Target: a Nudix hydrolase domain-containing protein from Bacillales

Target sequence: MINTNYARSRDSAGFVLFDDQDRVLLVHQTYGEKKWHIPGGIQEDTESAWDTALRECKEEINIDIDPAKIILSGMYFLPHRNAYVFIFKALEWHGTPIPDGIEIDEVRFFDVNELPTPIENFVVERIRDAKEMISPSVFFKNHHLNDFKIIK

Starting binder sequence: DDDDEEAEELIQELLEKLVQLQLDLYEAEKGKKAKMTAAERRKIFERIVKALEELKKAVKKMAKNPKNPKNYRGYNSLIEIMDPYLKVLEEQLK

All structures and binding outcomes here are computed predictions, not measurements.

## Mutant 1

If the binder takes on L78W, its engagement with the target will likely be severely impaired. Leu78, on binder helix 3, only grazes the target's strand residues Leu72 and Phe86. With tryptophan there, the model finds no reliable placement for the binder, perhaps because the indole ring needs more room than this surface allows. The starting design remains the current lead.

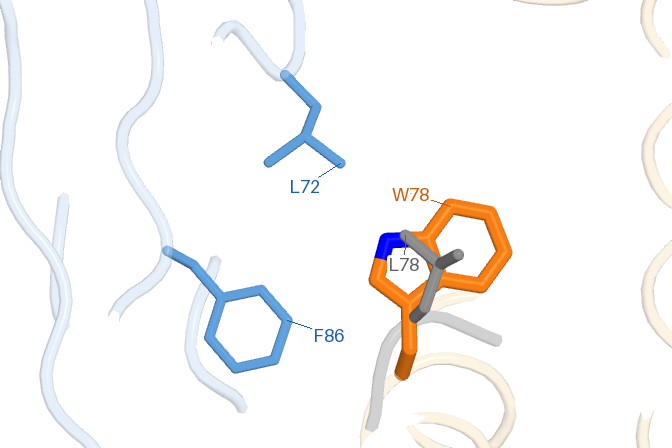
L78W laid onto the starting pose beside target Leu72 and Phe86, with the old side chain gray, the new one orange and target residues blue. In every panel, a dashed line is a polar contact in that particular model; some don't hold up in repeat predictions, and the text doesn't count them.

## Mutant 2

With E8D, Q20M and R73Q, predicted binding comes out far weaker than for the current lead. On binder helix 1, Glu8 has no stable contact and Gln20 rests on target Pro136. Arg73, on helix 3, forms a salt bridge with target Asp11, hydrogen-bonds to Asn82 and lies against Tyr84. The mutant cannot be docked convincingly. Losing arginine's charge and reach is a plausible cause, though no edit is isolated.

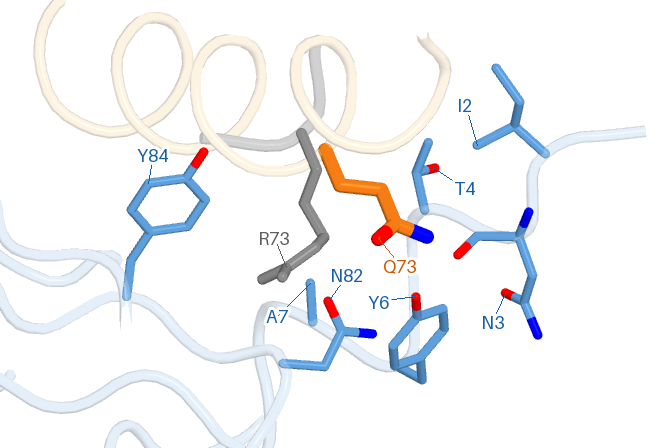
R73Q laid onto the starting pose, near target Ala7, Asn82 and Tyr84.

## Mutant 3

Predicted binding after Y26W: unchanged, tentatively. Tyr26, on binder helix 1, lies across the target loop residues Lys69, Leu91 and Glu92 and hydrogen-bonds to the Leu91 backbone. Tryptophan keeps only the Leu91 packing and bond, and binder Lys30 loses its salt bridge to target Glu92. These peripheral contacts seem dispensable. The edit is not kept.

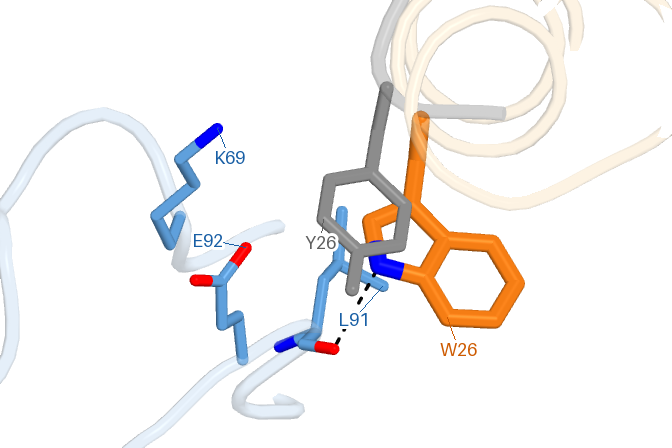
Y26W with target Lys69, Leu91 and Glu92.

## Mutant 4

Modeling suggests that, upon P84N and V88A, the binder gains a great deal of affinity. Pro84, on binder helix 3, has no lasting contact, whereas asparagine hydrogen-bonds to target Ser48 and packs against Trp50. One turn on, Ala88 keeps valine's contacts with target Pro67 and Ala68 and adds Trp50. Removing a proline may relax the helix, and the smaller alanine may let it sit closer, but their shares cannot be separated. Both edits carry forward in the current lead.

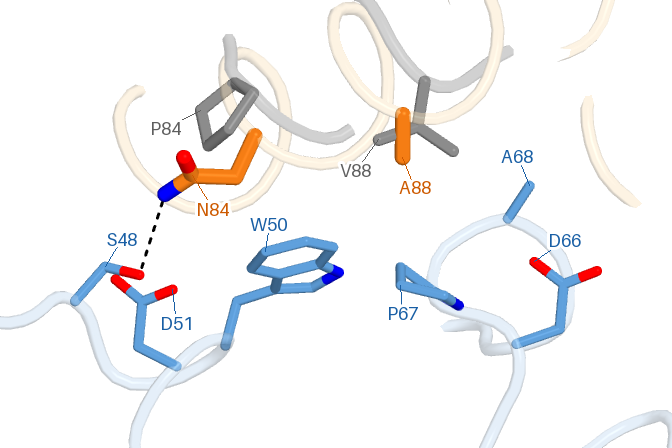
P84N and V88A with target Ser48, Trp50, Pro67 and Ala68.

## Mutant 5

If the binder takes on Q12A, L78K and L89F, its engagement will likely be badly impaired. In the current lead, Gln12 on helix 1 just brushes target Val138, and Leu89 on helix 3 just brushes Ala68, while Leu78 sits against target Met75 and Phe86. No dependable pose emerges for the mutant. Burying a charged lysine in that nonpolar patch is the likeliest problem, although the other edits may contribute.

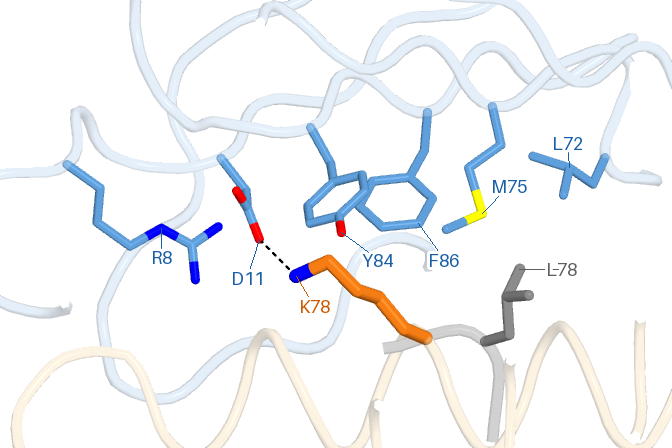
L78K with target Leu72, Met75 and Phe86.

## Mutant 6

With K70R and E80R, both on helix 3, modeled binding comes out weaker than for the current lead. Arg70 repeats lysine's packing on target Phe77 and its backbone hydrogen bond to Tyr84. Glu80 only skims target Ser48, while Arg80 packs there and bonds to the Glu47 backbone. Binder Ala88, however, leaves target Ala68. The contacts do not clearly explain the decline; the charge reversal at position 80 is one possibility.

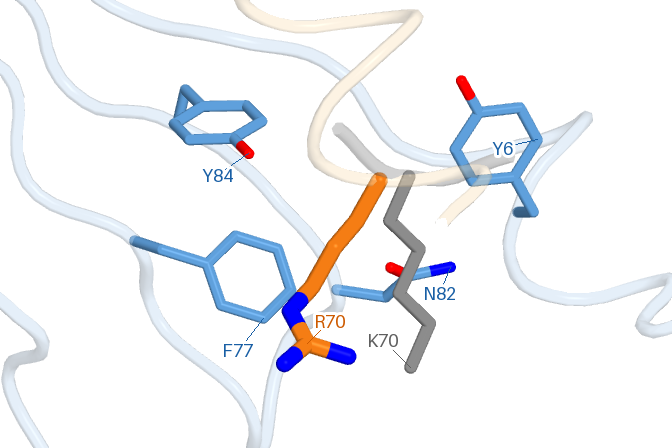
K70R with target Phe77, Asn82 and Tyr84.

## Mutant 7

Predicted binding after K70Q: tentatively unchanged. Like the binder's lysine, glutamine leans on target Phe77 and hydrogen-bonds to Tyr84 through its own backbone. Neither interaction requires a positive charge, which probably explains the tolerance. The current lead keeps Lys70.

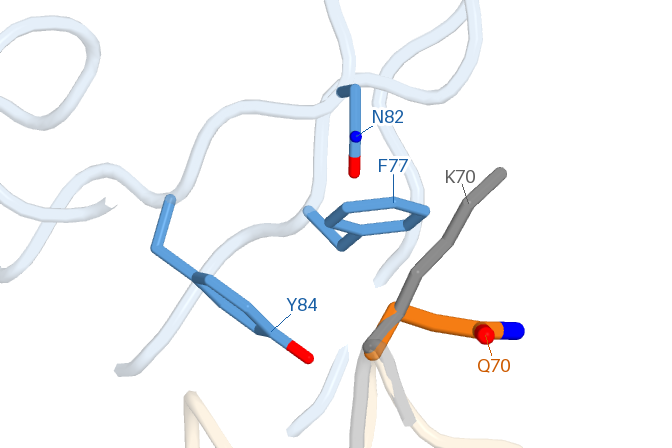
K70Q with target Phe77, Asn82 and Tyr84.

## Mutant 8

Modeling suggests that, upon Q20A, the binder loses much of its affinity. Gln20, on binder helix 1, rests against Pro136 in a target loop, which alanine hardly reaches. Farther away, binder Ala88 comes off target Trp50. Glutamine may help seat the whole binder, though the contact changes look small for so large a drop.

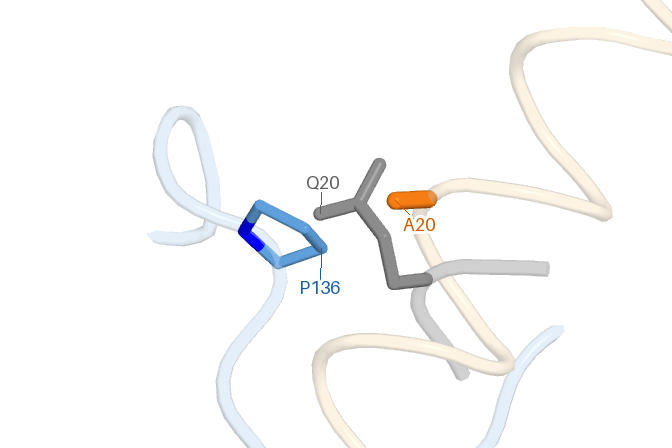
Q20A with target Pro136.

## Mutant 9

If the binder takes on Q20M, R73M and N84H, its engagement will likely be impaired. Met20 does not hold target Pro136. Met73 touches target Arg8 but gives up the Asp11 salt bridge, the Asn82 backbone bond and the Tyr84 packing. His84 preserves asparagine's contacts with target Ser48 and Trp50, although binder Ala88 loses Trp50 and Ala68. Positions 20 and 73 are the more obvious suspects.

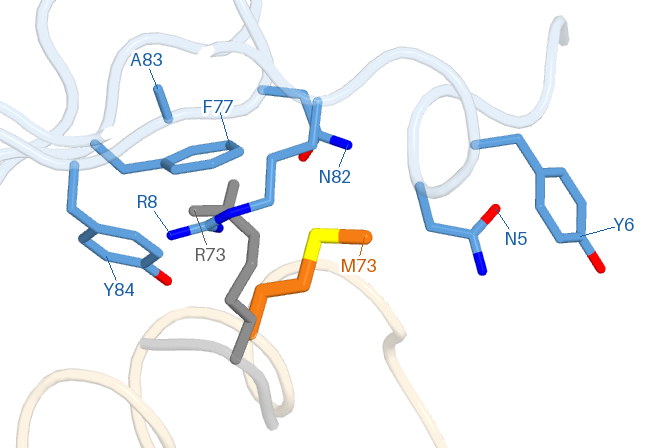
R73M with target Arg8, Asn82 and Tyr84.

## Mutant 10

With Y26F, K30N and S77Y, computed binding comes out weaker than for the current lead. Phe26 still covers target Lys69 and Leu91 but lacks the hydroxyl to bond with the Leu91 backbone. Asn30 adds only faint contacts. On helix 3, Tyr77 keeps serine's contact with target Phe86, adds Tyr84 and hydrogen-bonds to Asp11, while binder Ile81 loses target Ala49. The larger ring may nudge the helix out of place, but that is not tested separately.

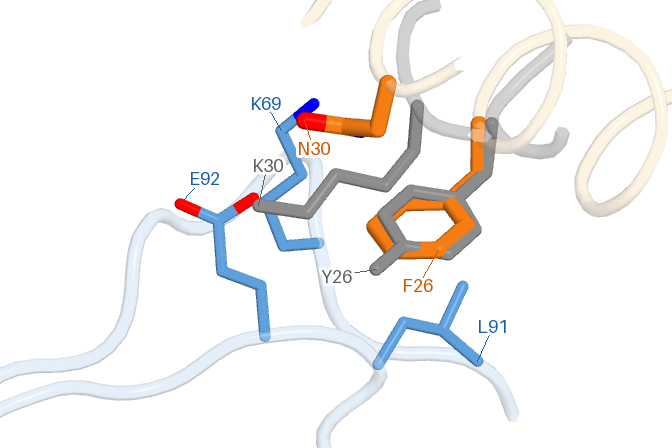
Y26F and K30N with target Lys69, Leu91 and Glu92.

## Mutant 11

Predicted binding after K30A and L89N: reduced, tentatively. Binder position 30 has no stable contact before or after, and position 89 only grazes target Ala68 either way. The losses fall elsewhere on helix 3: Ile81 leaves target Ala49, Tyr85 leaves Ala68, and Gln92 no longer bonds to Asp66. Asparagine, polar and less suited to helices than leucine, may unsettle this end of the binder.

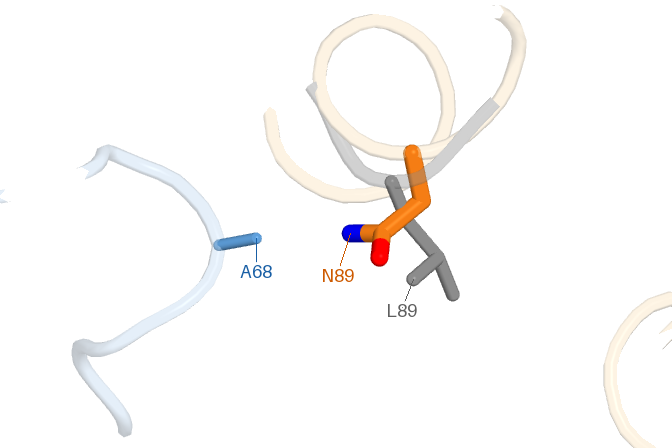
L89N with target Ala68.

## Mutant 12

Modeling suggests that, upon V19Q, the binder retains its affinity. Val19, on binder helix 1, packs against target Pro136 and Val138. The longer glutamine keeps Pro136 and trades Val138 for Ile71, Met133 and Phe139. Meanwhile, binder Arg73 comes close to the like-charged target Arg10. That repulsion, or a polar amide among nonpolar neighbors, may offset the wider contact. Val19 stays.

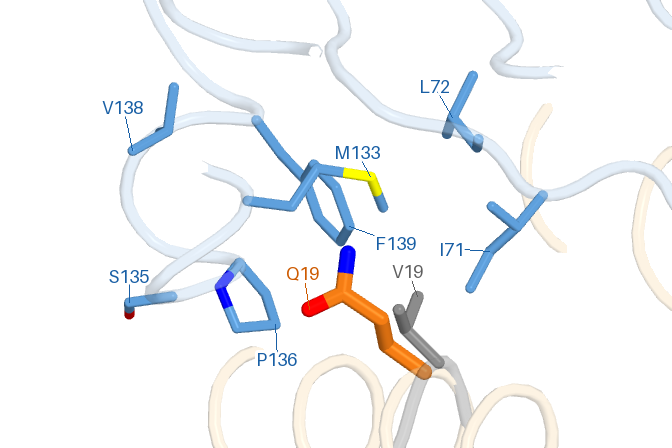
V19Q with target Ile71, Met133, Pro136, Val138 and Phe139.

## Mutant 13

If the binder takes on E16V, L23V and Y26S, all on helix 1, its engagement will likely be preserved. Val16 trades glutamate's contact with target Ser137 for Pro136 and Phe139. Val23 scarcely reaches target Ile71 and Leu91, where leucine packs, and Ser26 keeps only Leu91 packing. Binder Ile11 gains target Phe140, and Glu29 pairs with Lys69. Gains may balance losses, and the edits are not adopted.

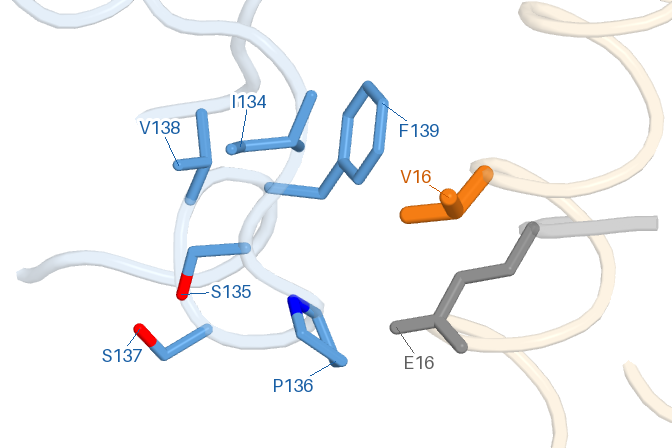
E16V with target Pro136, Ser137 and Phe139.

## Mutant 14

With A58V, K70Q and Y85L, predicted binding comes out stronger than for the current lead. Position 58, on binder helix 2, makes no steady target contact with either residue. Gln70 reproduces lysine's contacts. On helix 3, Tyr85 packs against target Ala68, whereas Leu85 lightly touches Ile70, and binder Ile11 gains target Phe140. Since K70Q alone is neutral, the benefit probably involves A58V or Y85L, though the contacts do not show how. All three edits join the current lead.

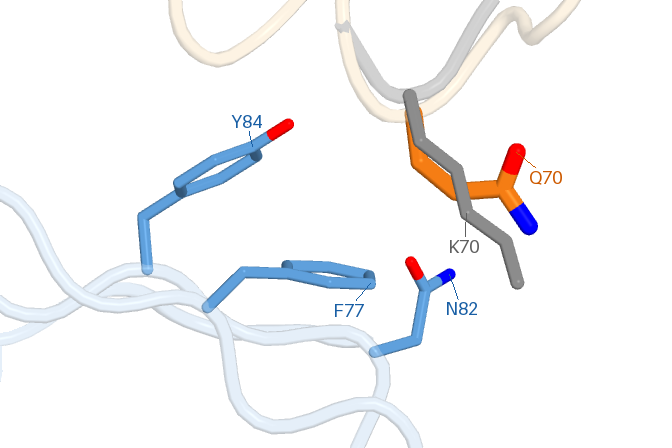
K70Q with target Phe77, Asn82 and Tyr84.

## Mutant 15

Predicted binding after Q22G: sharply reduced, tentatively. Gln22, on binder helix 1, hydrogen-bonds to the backbone of target Ile70 and packs against Ile71, both in a strand. Glycine does neither. The binder shifts, its Ile11 leaving target Phe140 and its Tyr26 leaving Glu92. Glutamine appears to hold the helix in register, and glycine may also loosen the helix itself.

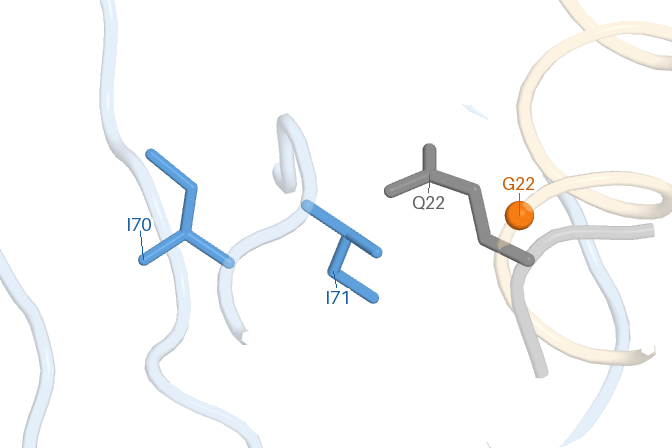
Q22G with target Ile70 and Ile71.

## Mutant 16

Modeling suggests that, upon I81V and N84V, the binder loses affinity. Ile81, on binder helix 3, nestles among target Ala49, Trp50, Phe86 and Phe88, and the shorter valine misses Phe86. Val84 still touches target Trp50 but cannot make asparagine's hydrogen bond to Ser48. Binder Ile11 and Leu15 also come off target Phe140. Either the looser packing or the missing bond could account for the decline.

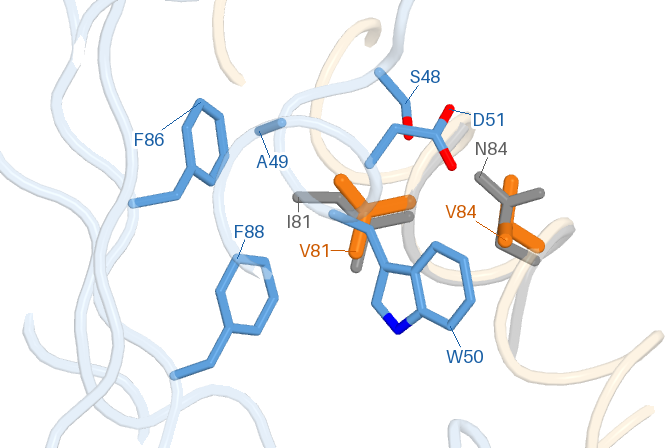
I81V and N84V with target Ser48, Ala49, Trp50, Phe86 and Phe88.

## Mutant 17

If the binder takes on L52F, its engagement will likely be enhanced. Position 52, on binder helix 2, has no stable target contact as leucine or phenylalanine, and elsewhere binder Ala88 loses target Ala68. The contacts do not explain the gain; the ring may improve packing within the binder. The edit is kept.

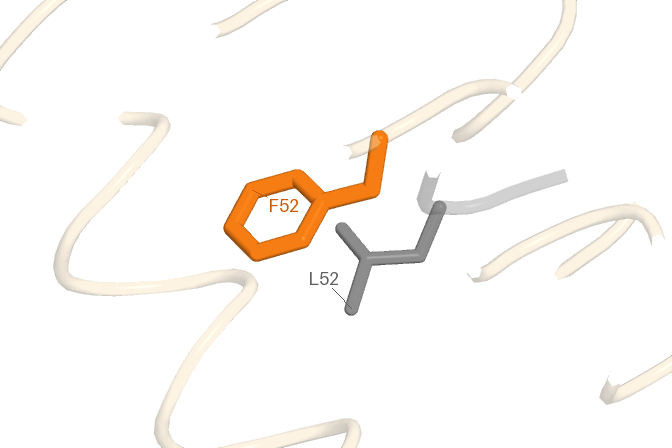
L52F, with no target residue close enough to be drawn.

## The best design

Mutant 17 is the overall best, predicted to bind far better than the start. It carries L52F, A58V, K70Q, P84N, Y85L and V88A.

Final sequence: DDDDEEAEELIQELLEKLVQLQLDLYEAEKGKKAKMTAAERRKIFERIVKAFEELKKVVKKMAKNPKNPQNYRGYNSLIEIMDNLLKALEEQLK

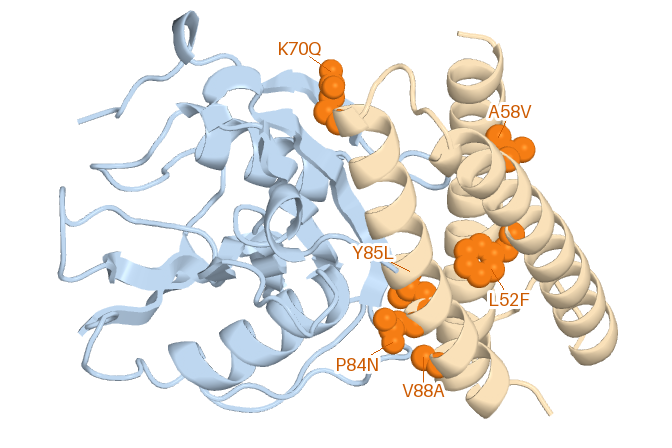
The final complex, with the target pale blue, the binder pale orange and side chains that differ from the start as orange spheres.

## What this target wants

On binder helix 3, the predictions favor aliphatic side chains against the target's nonpolar surface: Leu78 at Met75 and Phe140, Ile81 among Trp50, Phe86 and Phe88, and Leu85 at Trp50 and Ile70. Charged and polar partners border this patch. Binder Arg73 pairs with target Asp11, Glu80 pairs with Arg8 in the final model, and Asn84 bonds to Ser48 next to a small Ala88. Several of these preferences rest on combined edits.

On helix 1, the predictions favor glutamines at position 20, by target Pro136, and position 22, at the Ile70 backbone. Binder positions 19, 26 and 70 appear more forgiving, and larger nonpolar residues on helix 2 may help indirectly.

The predictions disfavor trimming Gln20 or Gln22 and putting tryptophan at position 78. Less certainly, they argue against lysine at 78, removing the charge at 73, reversing it at 80, shortening Ile81 and losing the hydrogen bond at 84.